# Tuning a nanobody against a heavy metal transporter

The target, a heavy metal transporter from the Patescibacteria group (possibly a single domain of it): MFNLLKKKQVGEQVTFTISGMHCVSCSMNIDGELEDLPGVVSAETSYAAGKSVVIFDSQKVSSEKIKSVIDSLGYTAVKSTSSSH

The starting nanobody: QVQLQESGGGLVQAGGSLRLSCAVSGITISNYYLYWYRQAPGKQRELVAIINKHGGTAYADSAKGRFTISRDNTKNTVYLQMDNLKPEDTAVYYCNATDRYNDYWGQGTQVTVSS

Backbone model:
């Protein structure tokens, strides 16, 4: 039972579809700004895919706060909806 | 000692305007993300607006087109201009300054919008 705690994700994952990127340095800037938030564990933004995958501690930061940072840089981030059943 | 002091709240009729100020001491805001949040009774605190270190802004859908966040780094102050206020905007409004290691909150200012 206690070993299951070691298999938990460090935090939650959110994926955004991002409009407005037009170069690779845009994706690196997004990653840097997101990692500058308390509670963000990692951010990986793909210019080619137009997506950002962010791992975060939901006790310290919300996906809405993460989206707000991306939007404030002049992009448009839309939280990816998972397919519903 | 870091202090964020909100002011400018009060009672206003629907359709009216208020300007909130948040005076910050103990830190220099230039390297902080600055936010306004609000919390209505019985509700979770929600993000209203952000202004980043370079002046870029974003808003919650409920605030877009009506609210404007701004910062004045020389006065170490952040503002929220609220126009076309609605009763559902009634809440305690909080100023927040965030960087990699720090997350500072003000005490809040009450905004009440009567119909």
């Amino acid at each position: 039972m206690f070993n299951l705690l070691k298999k938990k994700q460090v935090g939650e994952q959110v994926t955004f579809t991002i409009s407005g990127m037009h170069c690779v340095s845009c994706s690196m800037n997004i990653d840097g700004e997101l990692e500058d938030l308390p509670g963000v564990v990692s951010a990986e933004t793909s210019y080619a895919a137009g997506k950002s995958v962010v791992i975060f501690d939901s006790q310290k930061v919300s996906s809405e706060k993460i989206k707000s940072v991306i939007d404030s840089l002049g992009y448009t981030a839309v939280k990816s909806t998972s397919s519903s059943h | 000692q870091v202090q964020l002091q909100e002011s400018g709240g009060g009672l206003v009729q629907a359709g009216g305007s208020l300007r909130l100020s948040c005076a910050v001491s103990g830190i220099t805001i230039s390297n902080y993300y600055l936010y306004w949040y609000r919390q209505a009774p019985g509700k979770q605190r929600e993000l209203v607006a952000i202004i980043n270190k370079h002046g870029g802004t974003a808003y919650a859908d409920s605030a877009k087109g009506r609210f404007t966040i701004s910062r004045d780094n020389t006065k170490n102050t952040v503002y929220l201009q609220m126009d076309n206020l609605k009763p559902e905007d009634t809440a305690v409004y909080y100023c927040n300054a965030t960087d990699r290691y720090n997350d500072y909150w003000g005490q809040g200012t009450q905004v009440t919008v009567s119909s």

The site comprises target residues Glu33, Asp36, Lys65, Ser68, Val69, Asp71, Ser72 and Leu73 in helices, with Leu37 and Pro38 in a loop. Residues are numbered sequentially along each chain, not by an antibody scheme.

Each mutant is made from the best design so far, the incumbent, and compared with it. All mutations are in the nanobody. However plausible they look, the structures and binding effects are predictions, not measurements.

## Mutant 1

Does tryptophan in place of Arg100, in CDR3, gain or lose affinity?

Result: It loses a great deal of predicted affinity. Arg100 holds target Asp36 through a salt bridge, packing and a backbone hydrogen bond. The mutant has no reliable modelled pose, plausibly because a bulky, neutral ring cannot replace that charge pairing.

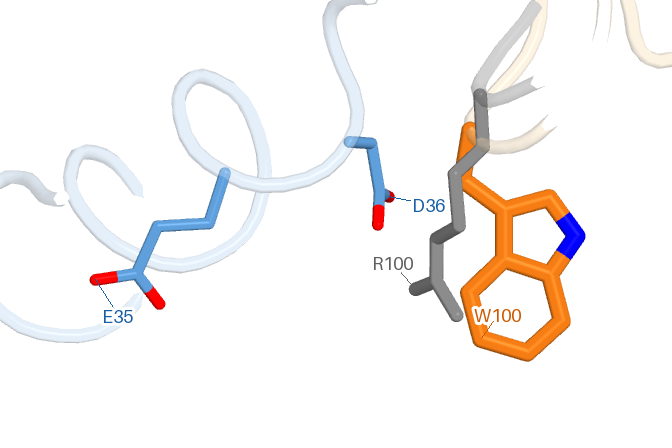
Tryptophan (orange) in place of Arg100 (gray), with target Glu35 and Asp36 (blue). Dashes in these pictures mark polar contacts in a single prediction; the description keeps to bonds found in a majority of the models.

## Mutant 2

Are leucine in place of Asn52 (CDR2) and isoleucine in place of Thr98 (CDR3) favourable for binding?

Result: Strongly unfavourable, by prediction. Asn52 hydrogen-bonds to target Ser72, and Thr98 to target Lys65. Neither hydrophobic side chain can make such bonds, but the mutant cannot be placed with confidence, and the two effects cannot be separated.

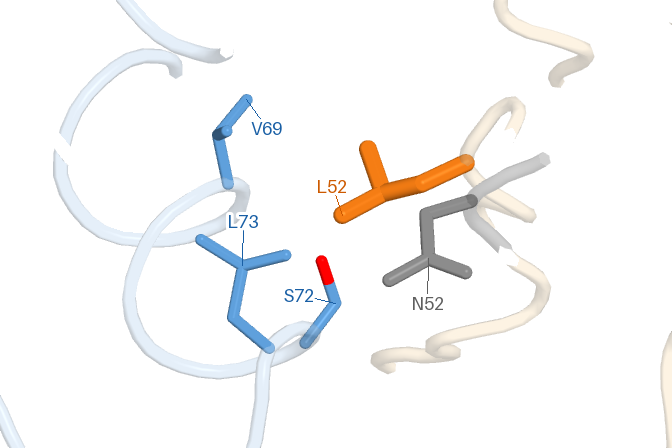
Leucine in place of Asn52, with target Val69, Ser72 and Leu73.

## Mutant 3

Is arginine in place of Lys53, in CDR2, an upgrade?

Result: Yes, a predicted upgrade, and it becomes the incumbent. Lysine forms a salt bridge with target Asp36, whereas arginine's broader charged group reaches both Asp36 and Glu33. Elsewhere, Asn96 gains a hydrogen bond to target Lys65 and Thr98 packs against that lysine, which may also help.

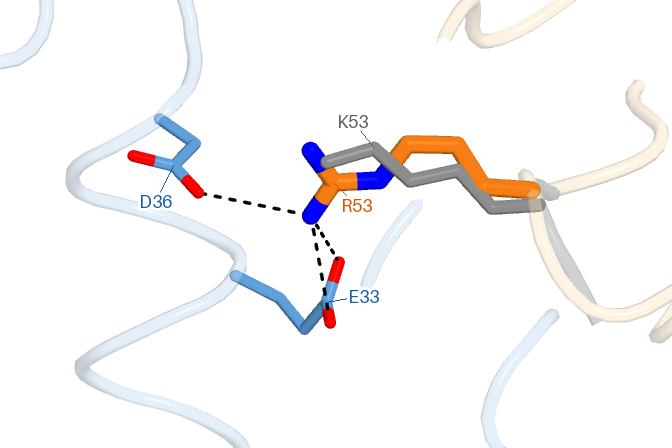
Arginine in place of Lys53, with target Glu33 and Asp36.

## Mutant 4

Does affinity rise or fall with asparagine in place of Tyr33 (CDR1) and serine in place of Ala58 (CDR2)?

Result: Predicted affinity falls sharply. Tyr33 hydrogen-bonds to target Glu33 and rests on target Val69, while Ala58 lies against target Asp71 and Ser72. No dependable pose emerges. Losing tyrosine's reach is a possible cause, though neither mutation is tested alone.

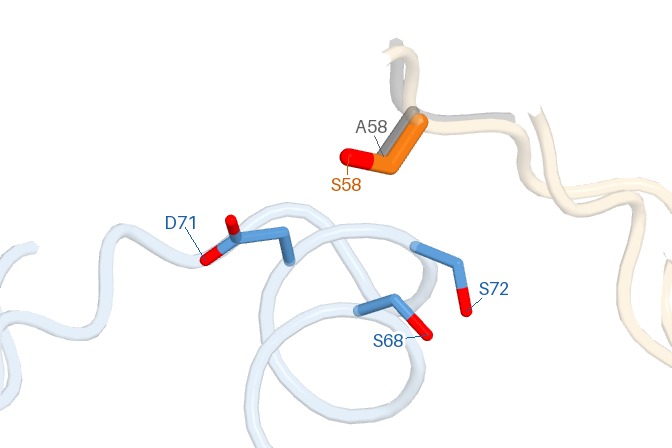
Serine in place of Ala58, with target Ser68, Asp71 and Ser72.

## Mutant 5

Is glutamate in place of Asn96, in CDR3, favourable or unfavourable?

Result: Favourable in the model, and carried forward. A hydrogen bond to target Lys65 becomes a salt bridge. Pairing opposite charges appears to outweigh the loss of Thr98's contacts with that lysine and of Tyr35's hydrogen bond to target Ser68.

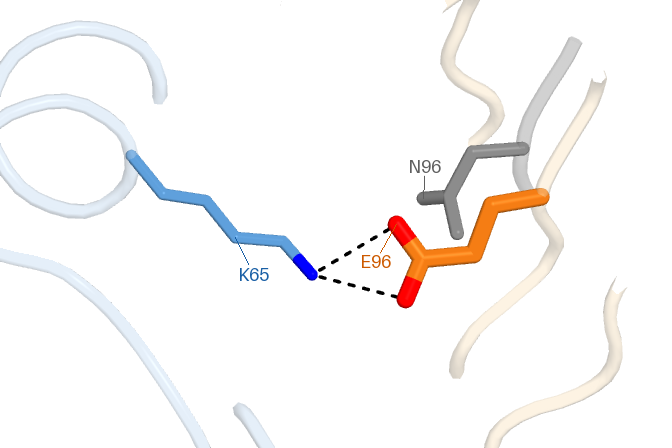
Glutamate in place of Asn96, with target Lys65.

## Mutant 6

Is phenylalanine in place of His54, with serine in place of Ala58, an upgrade for CDR2?

Result: Yes, a computed upgrade, and both mutations stay. His54 only grazes target Glu33, whereas the more hydrophobic phenylalanine packs against target Glu33 and Leu73. Ser58 keeps alanine's contacts with target Asp71 and Ser72 and adds Ser68. Either mutation, or both, could be responsible.

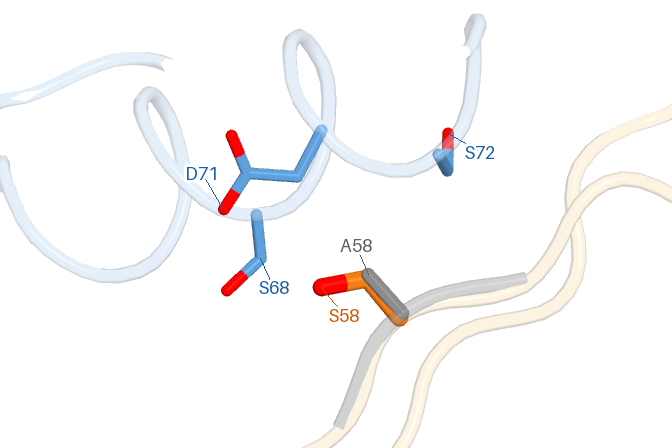
Serine in place of Ala58, with target Ser68, Asp71 and Ser72.

## Mutant 7

Does asparagine in place of Glu96 gain or lose affinity?

Result: It loses heavily in predicted affinity. The salt bridge to target Lys65 disappears, as do framework Tyr37's hydrogen bond to it and Ser58's contact with target Ser68. Thr98 and Asp103 engage the lysine instead, but apparently cannot compensate.

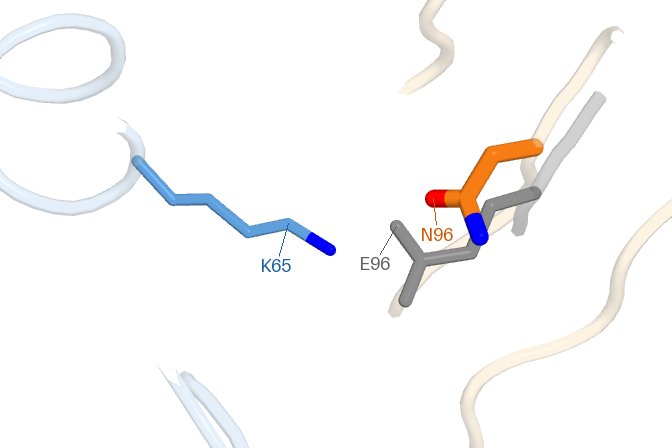
Asparagine in place of Glu96, with target Lys65.

## Mutant 8

Is asparagine in place of Glu96 favourable when combined with aspartate in place of Thr98?

Result: No, the pair is predicted to be very unfavourable. Asp98 takes over the salt bridge to target Lys65, Asn96 hydrogen-bonds to that lysine, and Ser58 loses target Ser68. The acid's position seems to matter as well as its charge.

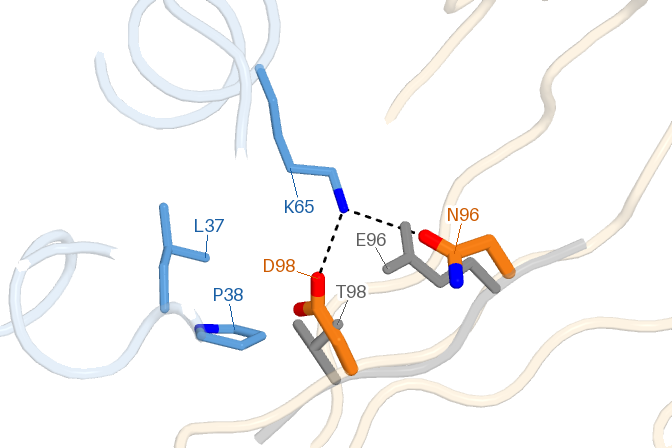
Aspartate in place of Thr98 and asparagine in place of Glu96, with target Leu37, Pro38 and Lys65.

## Mutant 9

Are aspartate in place of Gly56 and serine in place of Thr57, both in CDR2, an upgrade?

Result: No, a large predicted downgrade. Both positions only skim the target near its Ser72, before and after. However, Tyr37 loses its bond to target Lys65 and Ser58 its contact with target Ser68, suggesting an indirect effect through loop shape.

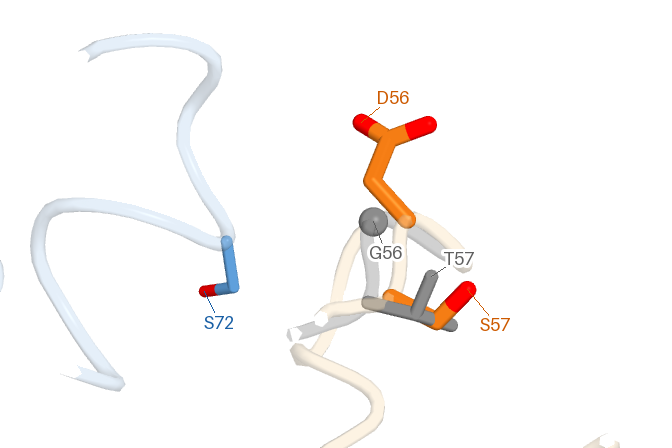
Serine in place of Thr57 and aspartate in place of Gly56, with target Ser72.

## Mutant 10

Does affinity rise or fall with arginine in place of Ser58 and tyrosine in place of Thr98?

Result: Computed affinity falls steeply. Ser58 sits against target Ser68, Asp71 and Ser72, and Thr98 against target Pro38. Either larger side chain might crowd the interface, but there is no trustworthy pose to confirm this.

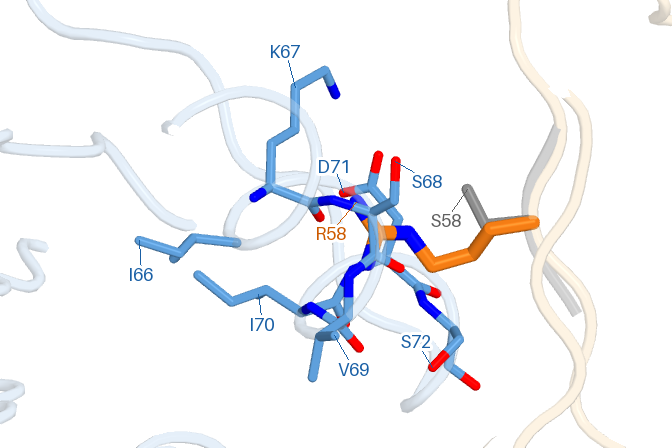
Arginine in place of Ser58, overlaid on the incumbent's pose, with target residues Ile66 through Ser72.

## Mutant 11

Is histidine in place of Tyr33 favourable or unfavourable?

Result: Unfavourable for predicted binding. Histidine keeps the hydrogen bond to target Glu33 but no longer packs against target Val69. Tyrosine's larger ring therefore seems to supply useful hydrophobic contact.

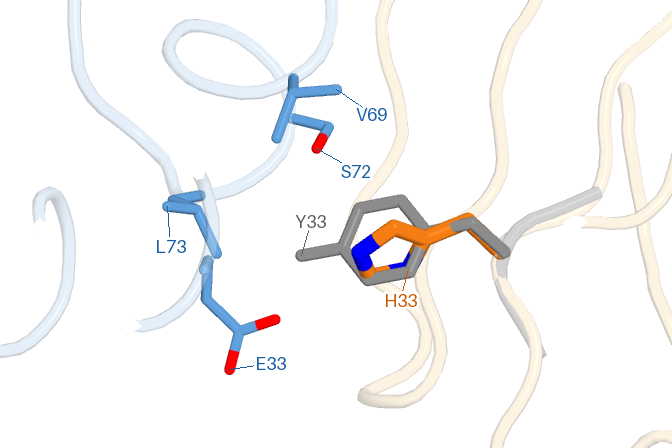
Histidine in place of Tyr33, with target Glu33, Val69, Ser72 and Leu73.

## Mutant 12

Is proline in place of Gly56 an upgrade?

Result: No, a severe downgrade in the model. Glycine hardly meets target Ser72, yet the mutant finds no convincing pose. Proline's ring restricts the backbone and may forbid the turn CDR2 needs.

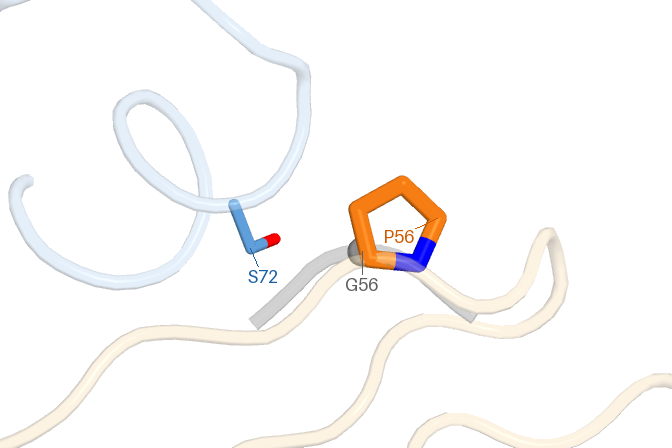
Proline in place of Gly56, with target Ser72.

## Mutant 13

Is affinity gained or lost with asparagine in place of Thr57 and arginine in place of Asp103 (CDR3)?

Result: Much predicted affinity is lost. Position 57 stays at the fringe. Asp103 only brushes target Pro38, whereas arginine hydrogen-bonds to the backbone of target Lys60 but brings positive charge near target Lys65. Repulsion may outweigh both that bond and a new one from Ser58 to target Ser68, though Asn57 could share the blame.

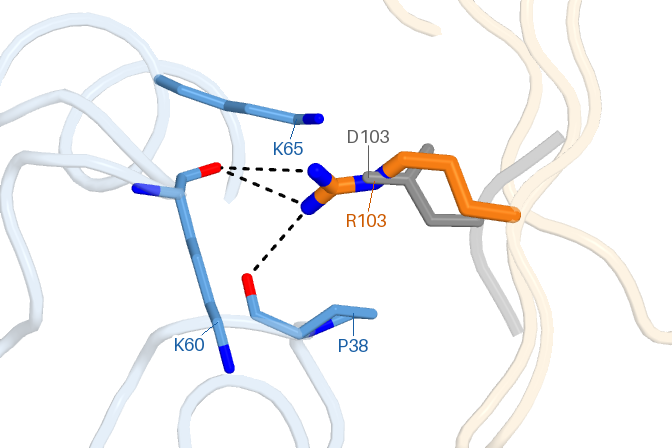
Arginine in place of Asp103, with target Pro38, Lys60 and Lys65.

## Mutant 14

Are tyrosine in place of Thr98 and glutamate in place of Asp99, both in CDR3, favourable?

Result: Markedly unfavourable, as computed. Threonine packs only against target Pro38, while tyrosine also reaches target Leu37 and Lys65 and hydrogen-bonds to the proline's backbone. Position 99 remains peripheral. Tyr33 and Tyr35 gain contacts, although Ser58 loses one. These mostly richer contacts do not explain the decline.

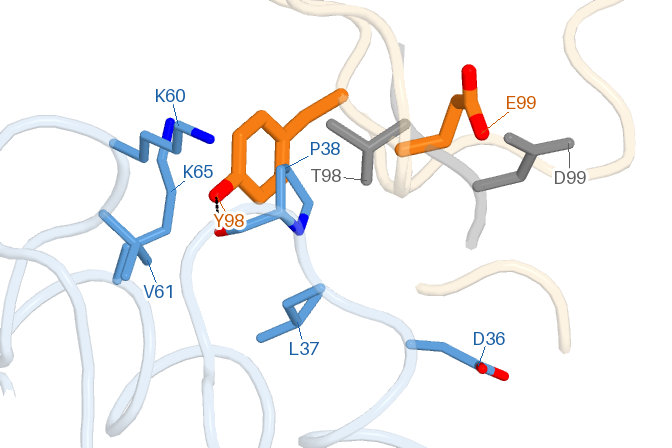
Tyrosine in place of Thr98 and glutamate in place of Asp99, with target Asp36, Leu37, Pro38 and Lys65.

## Mutant 15

Is asparagine in place of Gly56 an upgrade?

Result: No, a predicted downgrade. Both residues scarcely reach target Ser72, so contacts offer no explanation. Asparagine adopts glycine-like backbone angles more readily than most residues, which may be why it costs less than proline.

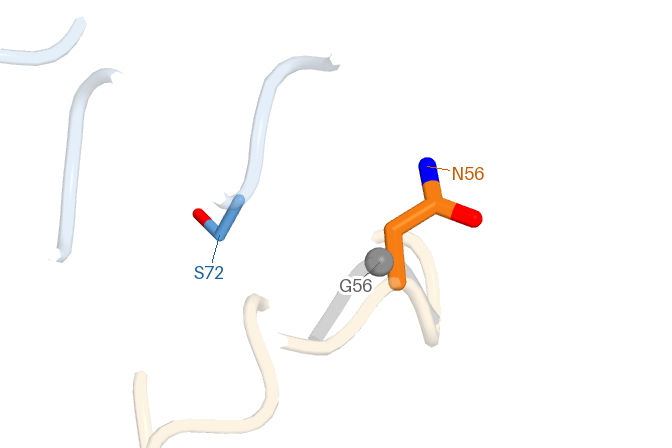
Asparagine in place of Gly56, with target Ser72.

## Mutant 16

Does histidine in place of Arg53 gain or lose affinity?

Result: Neither gain nor loss is predicted, and arginine stays. Its salt bridge, by now only to target Glu33, becomes a hydrogen bond. Asn52 loses packing against target Ser72, and Phe54 against target Glu33 and Leu73. Why these losses cost so little is unclear.

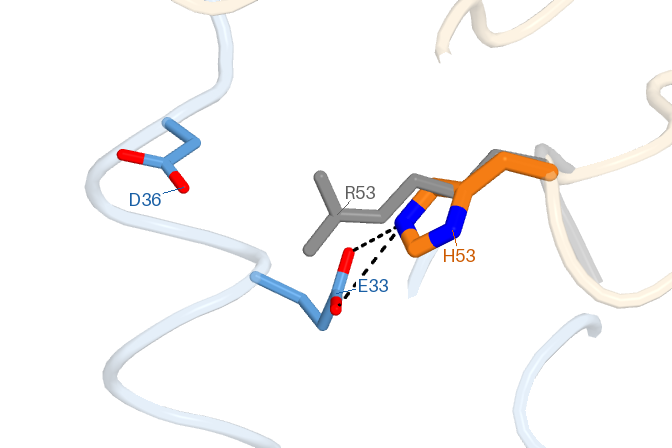
Histidine in place of Arg53, with target Glu33 and Asp36.

## Mutant 17

Is aspartate in place of Thr98 favourable on its own?

Result: It looks neutral in the model, so threonine stays. Aspartate keeps the contact with target Pro38 and adds a salt bridge to target Lys65, while Ser58 loses target Ser68. With Glu96 already pairing with the lysine, a second acid may add little. This also points to the loss of Glu96 as the problem in mutant 8.

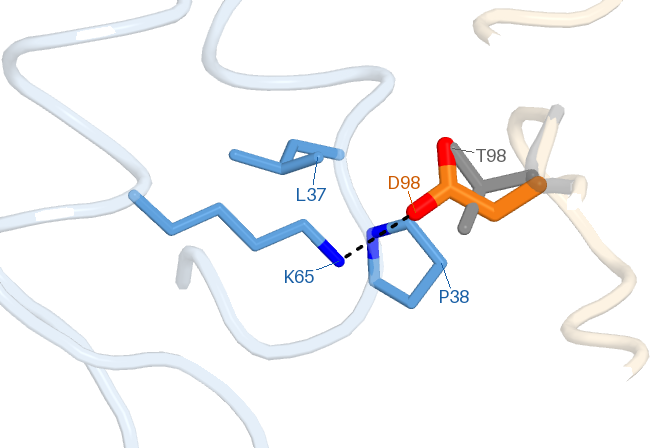
Aspartate in place of Thr98, with target Leu37, Pro38 and Lys65.

## Mutant 18

Is alanine in place of Gly56 an upgrade?

Result: No, a major predicted downgrade. Despite glycine's marginal contact with target Ser72, adding just a methyl group leaves the pose uncertain. This again suggests a backbone shape that suits glycine best.

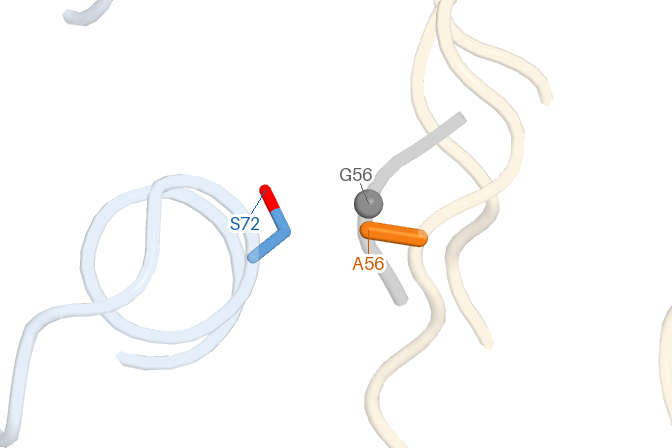
Alanine in place of Gly56, with target Ser72.

## Mutant 19

Does tryptophan in place of Arg100 gain or lose affinity in the present incumbent?

Result: Predicted affinity again drops sharply. Tryptophan lies against target Asp36 but makes neither the salt bridge nor the backbone hydrogen bond. Packing alone appears insufficient here.

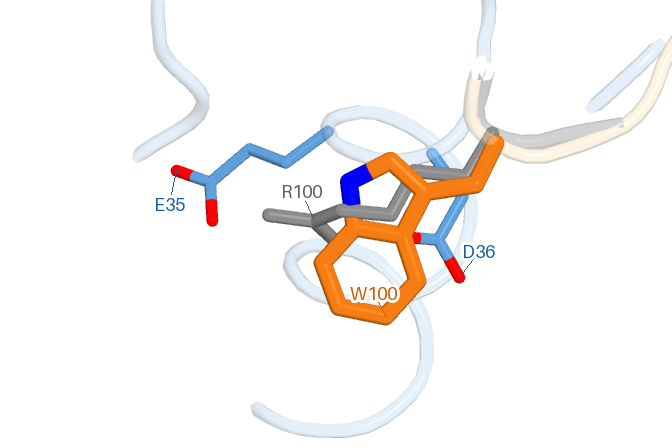
Tryptophan in place of Arg100, with target Glu35 and Asp36.

## The final design

The best design overall is mutant 6: QVQLQESGGGLVQAGGSLRLSCAVSGITISNYYLYWYRQAPGKQRELVAIINRFGGTSYADSAKGRFTISRDNTKNTVYLQMDNLKPEDTAVYYCEATDRYNDYWGQGTQVTVSS

It carries arginine in place of Lys53, phenylalanine in place of His54, serine in place of Ala58 and glutamate in place of Asn96. It is predicted to bind far better than the starting nanobody, with moderate confidence in the modelled interface.

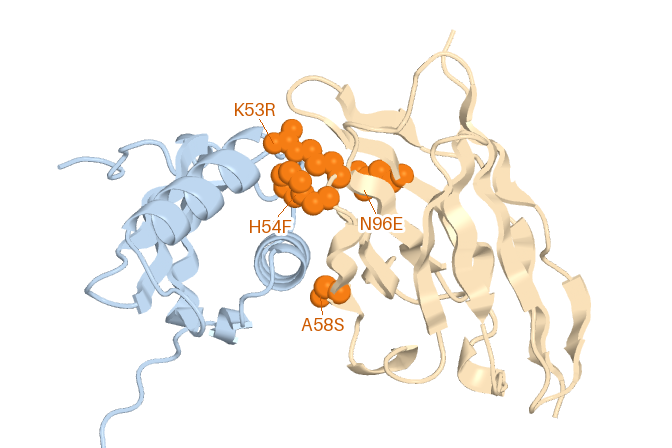
The final complex, with the target pale blue, the nanobody pale orange and the mutated side chains as orange spheres.

## What this target wants

The predictions favour well-placed complementary charges: glutamate at nanobody position 96 for target Lys65, and arginine at 100 for target Asp36. At 53, arginine or histidine can engage target Glu33.

Along the helices, they favour Tyr33 for hydrogen bonding to target Glu33 and packing against target Val69. Hydrophobic Phe54 and small, polar Ser58 are supported as a pair. Ile50 and Asn52 cover target Ser72, while Tyr35, Tyr37 and Leu47 surround target Lys65, though none of these is tested alone. Beside target Pro38, position 98 accepts threonine or aspartate.

The predictions argue against replacing Gly56, moving the acid from 96 to 98, or trading Arg100 for tryptophan. Bulky residues at 58 or 98 and positive charge near target Lys65 also look risky, although that evidence comes only from paired mutations.